# Reading an antibody interface on CMRF35-like molecule 2, swap by swap

The surface covered by this antibody had two characters. One part was acidic, with aspartate and glutamate side chains close to a leucine. The other was mostly greasy, built from a proline, aromatic rings, a leucine and the methionine at the start of the chain, with a few polar groups among them. A binder therefore had to satisfy negative charge in one place and bury hydrophobic surface in another.

The target was CMRF35-like molecule 2 from *Carassius*, possibly just one domain of it. Every structure and every outcome below came from computer prediction; no binding was measured in the laboratory.

Target sequence: MPPVIGREGDSVQIQCPYDEKHSTGMCLRSGTCLSKEVKYLCKGKCFTEDAQIIIQSDKGNVKNPKISVKDDTELSLFTVTMTELRAEDAGKYWCAVKDVFNLHIELMIIRKDDSSF

Starting antibody, heavy and light variable domains: VH: EVQLQESGPSLVKPSQTLSLTCSVTGDSITNRRWSWIRKFPGNKLEYMGYIDRGGDTTYHPSLKSRISITRDTSKNQYYLQLNSVTTEDTATYYCASFSGSVWGAGTTVTVSS VL: DIVLTQSPATLSVTPGDSVSLSCRASQSIIFFLHWYQQKSHESPRLLIKYMKFLQSGIPSRFSGSGSGTDFTLSINSVETEDFGMYFCQQVYSSSRTFGGGTKLEIK

Co-folded model of the target and the binder:
């Protein structure tokens, strides 16, 4: 998987596809679709002692307004948007659907003051 | 479970409007996004556009001036209209779910005098 | 507009052979690539979403790999039912462009 690259101060999207068996949800006549299964983005492997849950698909950005999530159950894709990136946001991230699936994503941050060659 | 069936004319004259219907069974058309795709002679596929759950449309830029995708939620159908057709619009036309998981059988349309 | 180039255009094989079909994008699409099979007189059948996610009911002899601009569909031990056309589709941009196809035929 190619790394996701963001610049300090900017925004980035981390896009997490998942197995279609986890896409099952109810769609209303209004066109709104409800996700059946909770999806996670974690810094560190999800559901381990070292992992930090960054966001869940059913909770949105309750604790951090700089992070939001959109779950497209029709496409089996959930997208996490991170704004106002900091160098500390760099690292290895995992997408998960509970304990069933983990996808590894590397986030790299280009620092504002990095003038090294 | 979800099934799609195209219907419409098999022959259309140049400069006329091609009109096709997709009938959807097994789900409400307001629950998903729905696409039109065509396959030219020579096995080339073209994604034409889609209608979203709220009824808003997105079209391939090359078709934007002459394509229309609409729906009738009471009939559980969505439609393709392609204006000002030429022989280059001869193709097999498919309706499909936006994800590509469900396709109709396709209908072959010839544009000829 | 994102162009997908599939190669080879035609691939002739004997059942039991293992094959690889290539799809190259004109710009990075990360992993936003789907693979379809279309047999004669049938509609396209979705095999793989997002480069590597095998669809329900698709045999495990099918697999996908790649990233960025270079993608591969692999078929381990081709069976007679596998002959037909194979298309890649980018789902990165709203144009959702298809590749030109690879015909897999019996030698």
């Amino acid at each position: 998987m190619p790394p996701v690259i963001g610049r300090e101060g900017d925004s980035v999207q981390i896009q997490c596809p998942y197995d279609e068996k986890h896409s099952t949800g109810m769609c209303l006549r209004s066109g709104t679709c409800l996700s059946k299964e909770v999806k996670y983005l974690c810094k560190g492997k999800c559901f381990t002692e070292d992992a930090q849950i960054i966001i869940q698909s059913d909770k949105g950005n309750v604790k951090n307004p700089k992070i939001s999530v959109k779950d497209d159950t029709e496409l089996s894709l959930f997208t996490v948007t991170m704004t106002e990136l900091r160098a500390e946001d760099a690292g290895k991230y995992w997408c998960a659907v509970k304990d069933v699936f983990n996808l590894h994503i590397e986030l790299m941050i280009i620092r504002k003051d990095d003038s090294s060659f | 479970e979800v099934q799609l069936q195209e219907s419409g004319p098999s022959l259309v004259k140049p400069s006329q409007t091609l009109s096709l219907t997709c009938s959807v069974t097994g789900d409400s058309i307001t629950n998903r996004r729905w696409s039109w795709i065509r396959k030219f002679p020579g096995n080339k596929l073209e994604y034409m556009g889609y209608i979203d759950r709220g009824g808003d449309t997105t079209y391939h830029p090359s078709l934007k001036s002459r394509i229309s995708i609409t729906r009738d939620t009471s009939k559980n159908q969505y439609y393709l209209q392609l204006n000002s057709v030429t022989t280059e619009d001869t193709a097999t036309y498919y309706c499909a779910s936006f994800s590509g998981s469900v396709w109709g059988a396709g209908t072959t349309v010839t544009v000829s005098s | 507009d994102i162009v997908l180039t599939q190669s080879p255009a035609t691939l002739s094989v004997t059942p039991g052979d293992s094959v690889s079909l290539s799809c190259r994008a004109s710009q990075s699409i990360i992993f936003f690539l789907h693979w379809y099979q279309q047999k004669s007189h049938e509609s396209p059948r979705l095999l793989i979403k997002y480069m590597k996610f095998l669809q329900s009911g698709i045999p495990s002899r099918f697999s996908g790999s790649g990233s960025g601009t270079d993608f591969t569909l692999s078929i381990n031990s081709v069976e007679t039912e596998d002959f037909g056309m194979y298309f890649c589709q980018q789902v990165y941009s709203s144009s959702r462009t298809f590749g030109g196809g690879t015909k897999l035929e019996i030698k």

Residues are numbered sequentially along each chain, not by an antibody scheme. At the start, heavy R33 formed salt bridges with the target's D72 and E74, while heavy R32 lay against E74 and heavy F98 against L75. The light chain covered the greasier part: F31 met M1 and P17, F32 met Q15 and L77, Y50 met P17 and L75, and F53 met P17, Y18 and F101. "The template" means the best design so far, to which each new variant was compared.

## Heavy F98L

The first swap was F to L at position 98, in the third heavy-chain loop (CDR-H3). The phenylalanine rested on the target's L75, so the change traded an aromatic ring for a smaller, branched greasy side chain.

The binder bearing this swap was predicted to outperform the template by a wide margin, and L98 was carried forward. The leucine still rested on L75. Its smaller size may have suited the site better, but the contacts alone don't explain so large an effect.

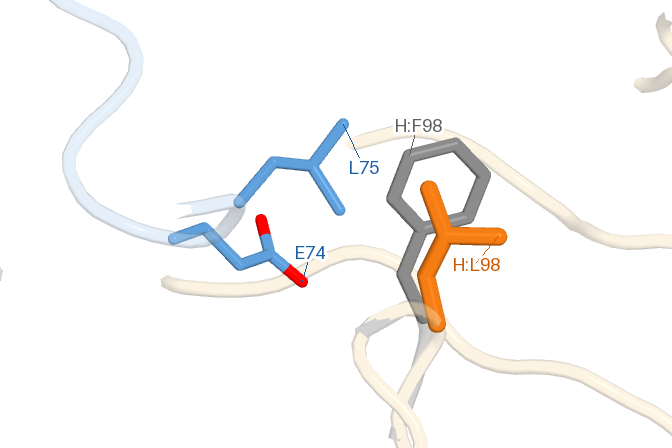
Heavy F to L at position 98, with the old side chain in gray, the new one in orange and the target's E74 and L75 in blue. Throughout, dashed lines are the polar contacts of just the one model drawn; the discussion ignores those that don't recur across predictions.

## Heavy R32K with light I30Q

Two swaps came together here. In CDR-H1, R to K at position 32 kept a positive charge beside the target's E74. In CDR-L1, I to Q at position 30 replaced a greasy side chain that lay against P2 with a polar one.

This variant was predicted to bind the target better, and both swaps entered the template. K32 still lay against E74, and Q30 now touched M1. Elsewhere, the unchanged light K49 gained a salt bridge with E20. That new pairing of opposite charges may have helped, though the two swaps can't be separated.

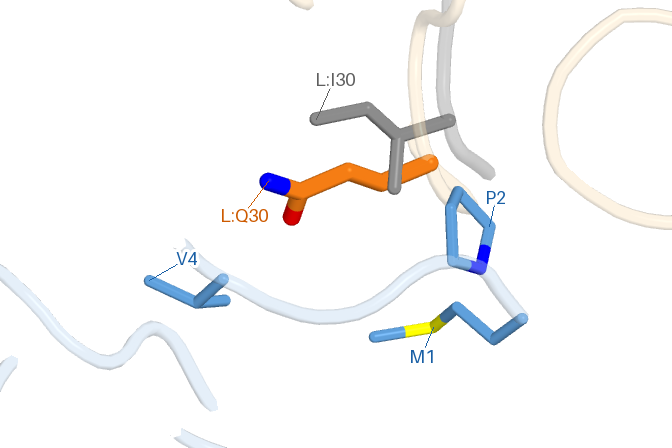
Light I to Q at position 30, near the target's M1, P2 and V4.

## Heavy K32R with light S28A and F31Y

Next, heavy position 32 went from K back to R, still facing E74. In CDR-L1, S to A at position 28 removed a hydroxyl from a residue touching P2, and F to Y at position 31 added one to a ring that touched M1, P17 and L103.

The modelled interaction between the target and this variant benefited, so all three swaps were kept. R32 and A28 held their old contacts. Y31 stayed on M1 and L103, gave up P17, and made a side-chain hydrogen bond to the backbone of H104. That bond is a plausible contributor, but no single swap was isolated.

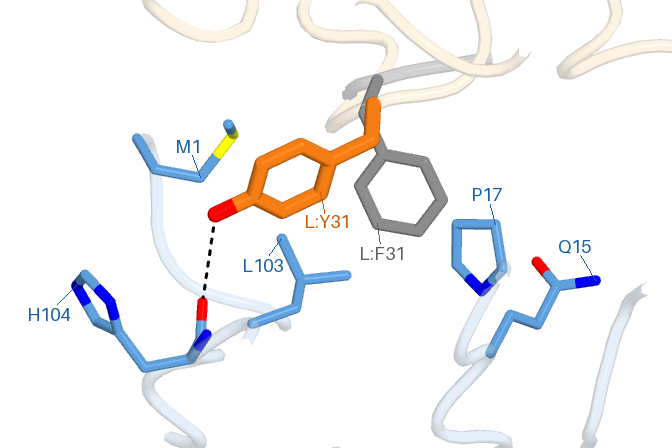
Light F to Y at position 31, among the target's M1, Q15, P17, L103 and H104.

## Light F53R

Position 53 sits in CDR-L2, where the template's phenylalanine covered the target's P17, Y18 and D19. A single swap, F to R, put a long, charged side chain there.

Predicted affinity showed a large loss, and the template stayed as it was. R53 only grazed P17. Light Y31 moved onto P17 but lost its hydrogen bond to H104, A28 left P2, and Y50 left L75. A charged side chain probably made a poor replacement for a ring in this mostly greasy pocket.

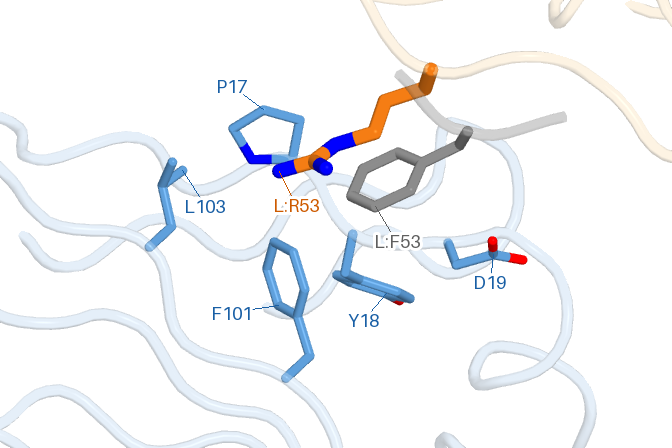
Light F to R at position 53, beside the target's P17, Y18, D19, F101 and L103.

## Light Y31F, K49R and Y50V

Three light-chain swaps were combined. Y to F at position 31 removed the hydroxyl that bonded to the backbone of H104. K to R at position 49, a framework position, altered the partner of E20 while keeping its charge. Y to V at position 50 shrank a CDR-L2 residue that touched P17 and L75 and hydrogen-bonded to L75's backbone.

Against the target, this entry was a large predicted regression from the template, and nothing was carried forward. F31 regained P17 but lost the H104 bond. R49 bonded to the backbones of Y18, L75 and S76 instead of pairing with E20. V50 kept only P17, and A28 left P2. Losing two tyrosine hydroxyls may have mattered, but the blame can't be divided.

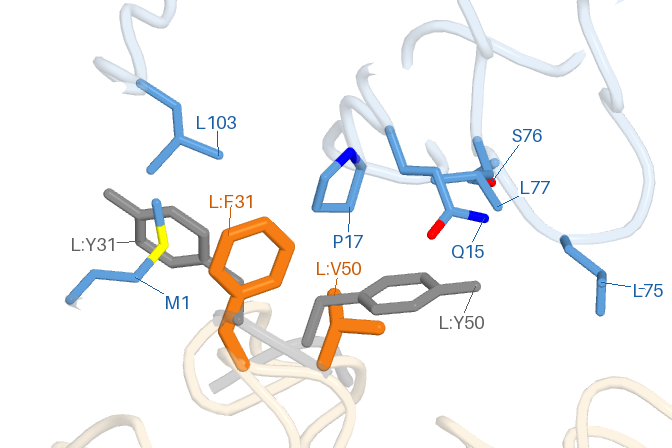
Light Y to F at position 31 and Y to V at position 50, near the target's M1, Q15, P17, L75, S76, L77 and L103.

## Heavy R33I with light F53M

This variant changed one residue in each chain. R to I at heavy position 33 replaced the charged partner of D72 and E74, which also touched L75. F to M at light position 53 put a flexible, greasy chain where the ring had covered P17, Y18 and D19.

Carrying both swaps, the complex was predicted to be far less stable than the template, which was retained. The model gave no reliable placement for either new side chain, so there were no new contacts to interpret. Isoleucine can't pair with acidic groups, which may be part of the reason.

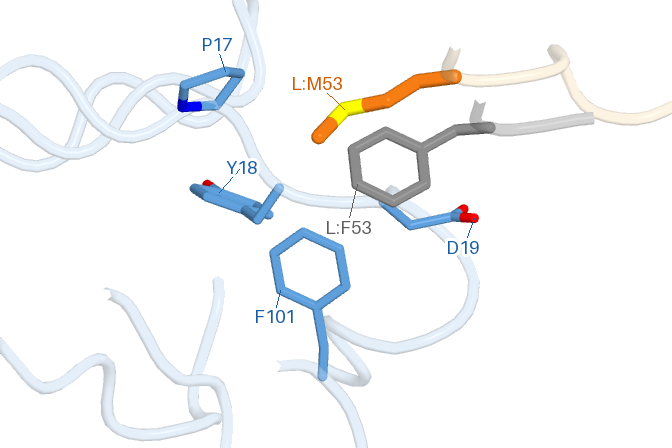
Light F to M at position 53, near the target's P17, Y18, D19 and F101.

## Heavy R32M and R33L with light K49N

Here three positively charged residues became neutral. Heavy R32 lay against E74, heavy R33 formed salt bridges with D72 and E74, and light K49 paired with E20. They became M, L and N respectively.

The binder bearing these swaps was predicted to underperform the template, and none was kept. M32 still lay against E74, and L33 kept L75 and its backbone hydrogen bond to E74, but its salt bridges were gone. Heavy R53 formed a new one with D72. N49 made no lasting contact, and light Y31 lost its bond to H104. The net loss of charge pairing is a likely factor, shared among the swaps.

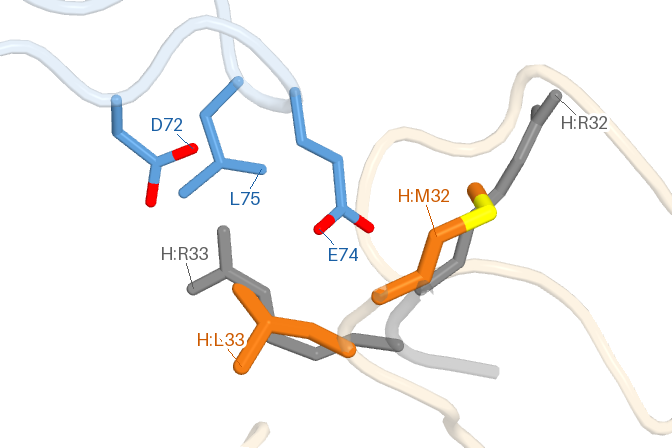
Heavy R to M at position 32 and R to L at position 33, facing the target's D72, E74 and L75.

## Heavy R32N with light Y50L and F53W

R to N at heavy position 32 put a short, neutral side chain beside E74. On the light chain, Y to L at position 50 removed a ring and hydroxyl from the P17 and L75 contact, while F to W at position 53 enlarged the ring over P17, Y18 and D19.

This variant was predicted to bind the target much worse, so the template stood. None of the three new residues could be placed with confidence. The result says the combination failed in the model, but not which swap was responsible.

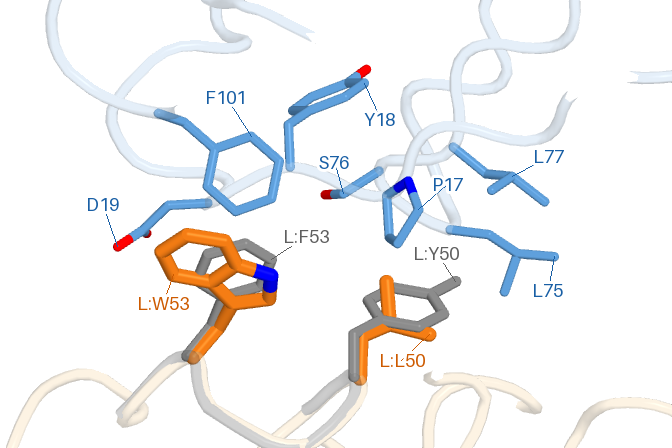
Light Y to L at position 50 and F to W at position 53, with the variant laid onto the earlier design's pose, near the target's P17, Y18, D19, L75, S76, L77 and F101.

## Heavy R33Y and S99F with light F32V

R to Y at heavy position 33 exchanged the salt-bridging residue for a neutral aromatic. S to F at heavy position 99, in CDR-H3, added a ring where serine had only grazed E74 and L75. F to V at light position 32 trimmed a ring that covered Q15 and L77.

The modelled interaction with the target suffered badly, and no swap was adopted. Y33 hydrogen-bonded to D72 and kept E74 and L75, and F99 settled on L75. V32 was left with glancing contacts, however, and heavy R32 left E74. Light Q30 gained V4 and bonds to the backbones of Q13 and Q15, which evidently didn't compensate. Valine's small size may have left a gap, though the three swaps are entangled.

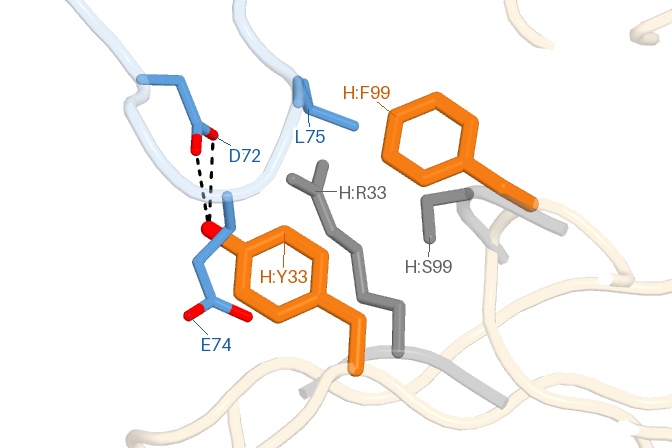
Heavy R to Y at position 33 and S to F at position 99, near the target's D72, E74 and L75.

## Light Y50R with F53T

Both swaps fell in CDR-L2. Y to R at position 50 placed a charge where tyrosine touched P17 and L75 and bonded to L75's backbone. F to T at position 53 put a small, polar residue over P17, Y18 and D19.

Predicted affinity dropped sharply, and the template was unchanged. Neither new side chain had a trustworthy position. Removing two neighbouring rings probably cost greasy contact, but the shares are unknown.

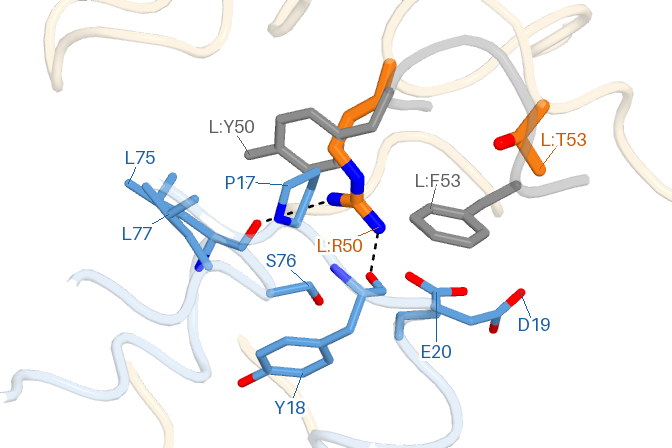
Light Y to R at position 50 and F to T at position 53, near the target's P17, Y18, D19, E20, L75, S76 and L77.

## Heavy R53K with light A28S and Y31F

R to K at heavy position 53, in CDR-H2, kept the charge of a residue that formed a salt bridge with E74. A to S at light position 28 restored a hydroxyl beside P2, and Y to F at light position 31 removed the one bonded to H104's backbone.

Against the target, this entry was a predicted regression from the template, and it was set aside. K53 only brushed E74, S28 lost P2, and F31 touched M1 and P17 without the H104 bond or L103. Several modest losses may have added up.

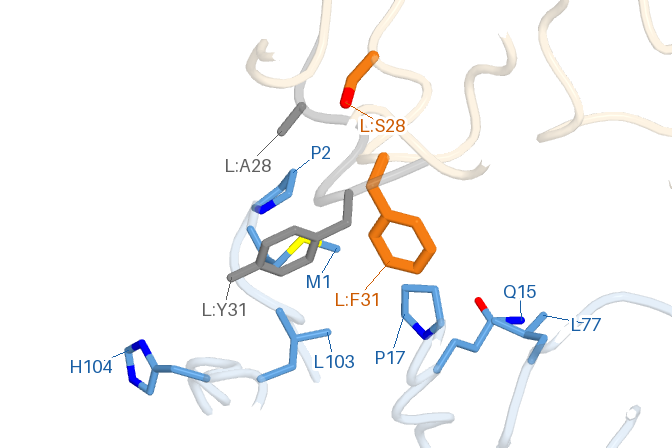
Light A to S at position 28 and Y to F at position 31, near the target's M1, P2, Q15, P17, L77, L103 and H104.

## Heavy R33H with light F32M and K52F

R to H at heavy position 33 replaced the salt-bridging side chain with a smaller ring that can still hydrogen-bond. F to M at light position 32 put a flexible, greasy chain over Q15 and L77. K to F at light position 52 changed a CDR-L2 residue that had no lasting target contact.

Carrying these swaps, the complex was predicted to be more stable than the template, and all three were carried forward. H33 hydrogen-bonded to D72 and kept its E74 and L75 contacts. Heavy R53 switched its salt bridge from E74 to D72. M32 added P17, F52 just reached L103, and Q30 touched M1 and bonded to P2's backbone. The extra greasy contact from M32 may have helped, but credit can't be assigned.

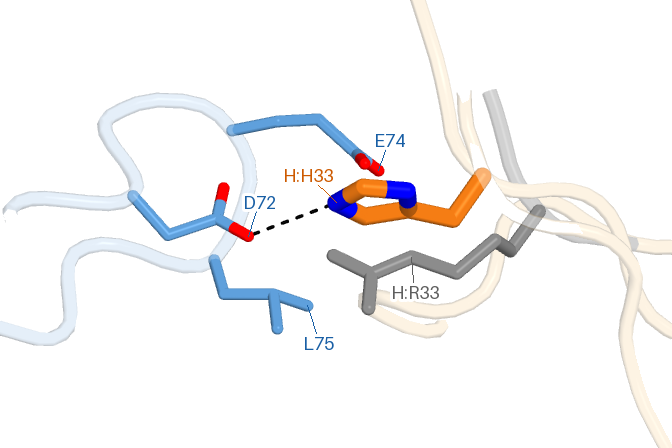
Heavy R to H at position 33, facing the target's D72, E74 and L75.

## Light F53W

F to W at light position 53 was now tried alone. In the new template, the phenylalanine covered P17, Y18, D19 and F101.

The binder bearing this swap was predicted to perform about like the template, so F53 stayed. W53 kept P17, Y18 and D19 but not F101, while the backbone of light Y92 gained a hydrogen bond to Q15. Both residues are large aromatics, which probably explains the similar result.

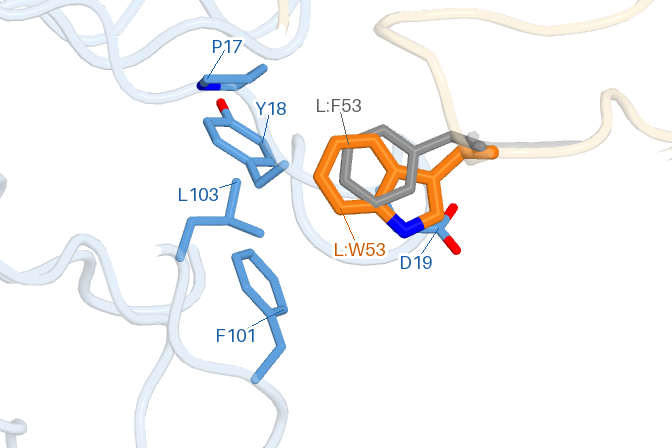
Light F to W at position 53, near the target's P17, Y18, D19, F101 and L103.

## Light Y92D

Position 92 lies in CDR-L3, where the tyrosine only skimmed the target's Q15. The swap to D made the side chain shorter and negatively charged.

This variant was predicted to bind the target about as well, and the template remained in place. D92 hydrogen-bonded to Q15, but light M32 lost P17. The gain and loss may have offset each other.

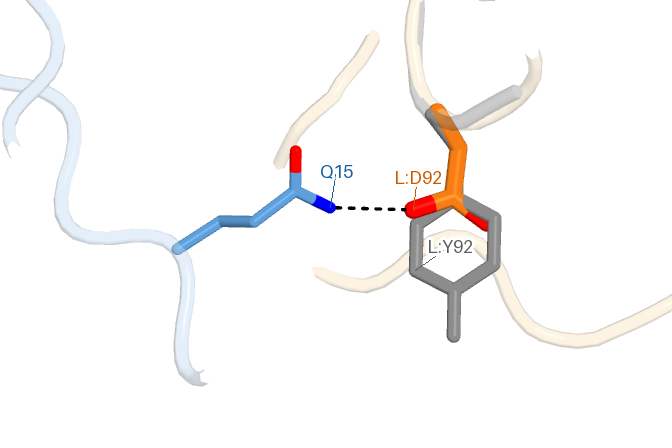
Light Y to D at position 92, beside the target's Q15.

## Light Y31N

Y to N at light position 31 was tested by itself. The tyrosine touched M1 and L103 and bonded to H104's backbone; asparagine is polar too, but smaller and without a ring.

The modelled interaction with the target suffered severely, and Y31 was retained. N31 touched M1 and P17 but lost L103 and the H104 bond. Light Q30 lost V4 and its bond to P2, and M32 left P17. Polarity without the ring's bulk was apparently not enough.

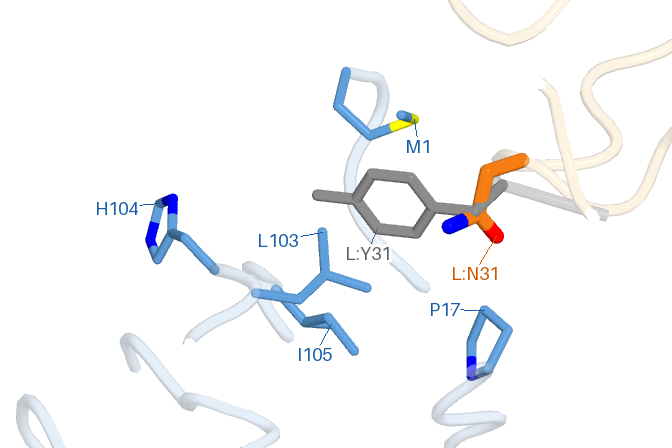
Light Y to N at position 31, near the target's M1, P17, L103, H104 and I105.

## Heavy H33R with light Y31F and Y92K

H to R at heavy position 33 brought back the original arginine in place of the histidine bonded to D72. Y to F at light position 31 again removed the hydroxyl that reached H104, and Y to K at light position 92 put a positive charge near Q15.

Predicted affinity fell, and no swap was carried forward. R33 recovered salt bridges with D72 and E74, but heavy R53 lost its own with D72. F31 touched M1, P17, L103 and I105 without the H104 bond, K92 merely skimmed Q15, and M32 left P17. The missing hydroxyl bond may have contributed, though three changes overlapped.

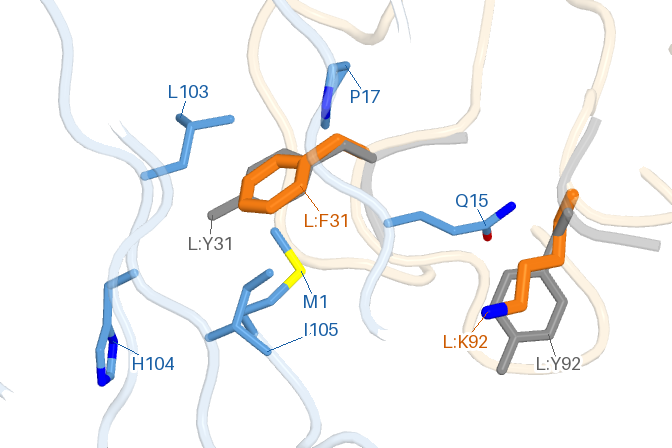
Light Y to F at position 31 and Y to K at position 92, near the target's M1, Q15, P17, L103, H104 and I105.

## The final design

The overall best was the template formed by heavy R33H with light F32M and K52F, built on the earlier accepted swaps. It was predicted to be far better than the starting antibody, with a confidently modelled interface.

Final antibody, heavy and light variable domains: VH: EVQLQESGPSLVKPSQTLSLTCSVTGDSITNRHWSWIRKFPGNKLEYMGYIDRGGDTTYHPSLKSRISITRDTSKNQYYLQLNSVTTEDTATYYCASLSGSVWGAGTTVTVSS VL: DIVLTQSPATLSVTPGDSVSLSCRASQAIQYMLHWYQQKSHESPRLLIKYMFFLQSGIPSRFSGSGSGTDFTLSINSVETEDFGMYFCQQVYSSSRTFGGGTKLEIK

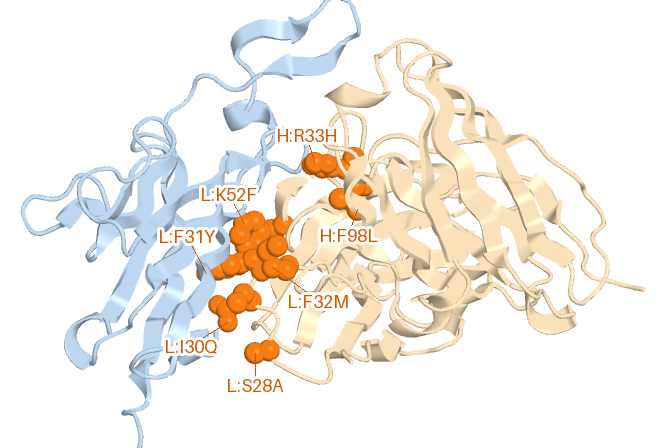
The whole final complex, with the target in pale blue, the binder in pale orange and the side chains that differ from the start as orange spheres.

## What this target wants from a binder

The clearest lessons come from swaps tested alone. At light position 53, the predictions favor a large aromatic over P17, Y18 and D19: F and W performed alike, while R was much worse. At light position 31 they favor tyrosine, whose ring meets M1 and L103 and whose hydroxyl reaches H104's backbone. N failed alone, and F appeared only in losing combinations. At heavy position 98, leucine against L75 was strongly favored over phenylalanine. Light position 92 tolerated D in place of Y.

Other lessons are tentative because edits came together. Around D72 and E74, the predictions favor side chains that can bond or pair with acid: H or R at heavy position 33, and R at heavy positions 32 and 53. K at position 32 also appeared in a winning pair. Light K49 fits this pattern through E20. Light Y50 is best kept, since V, L and R all appeared in losing sets. Light M32 suits the surface of Q15, P17 and L77, whereas V accompanied a large loss. Light Q30 and A28 complete the contact near the start of the target chain.

What to avoid, on these predictions, is charge at light position 53, loss of the ring at light position 31, and, more cautiously, stripping positive or hydrogen-bonding groups from the heavy-chain side facing the acidic patch.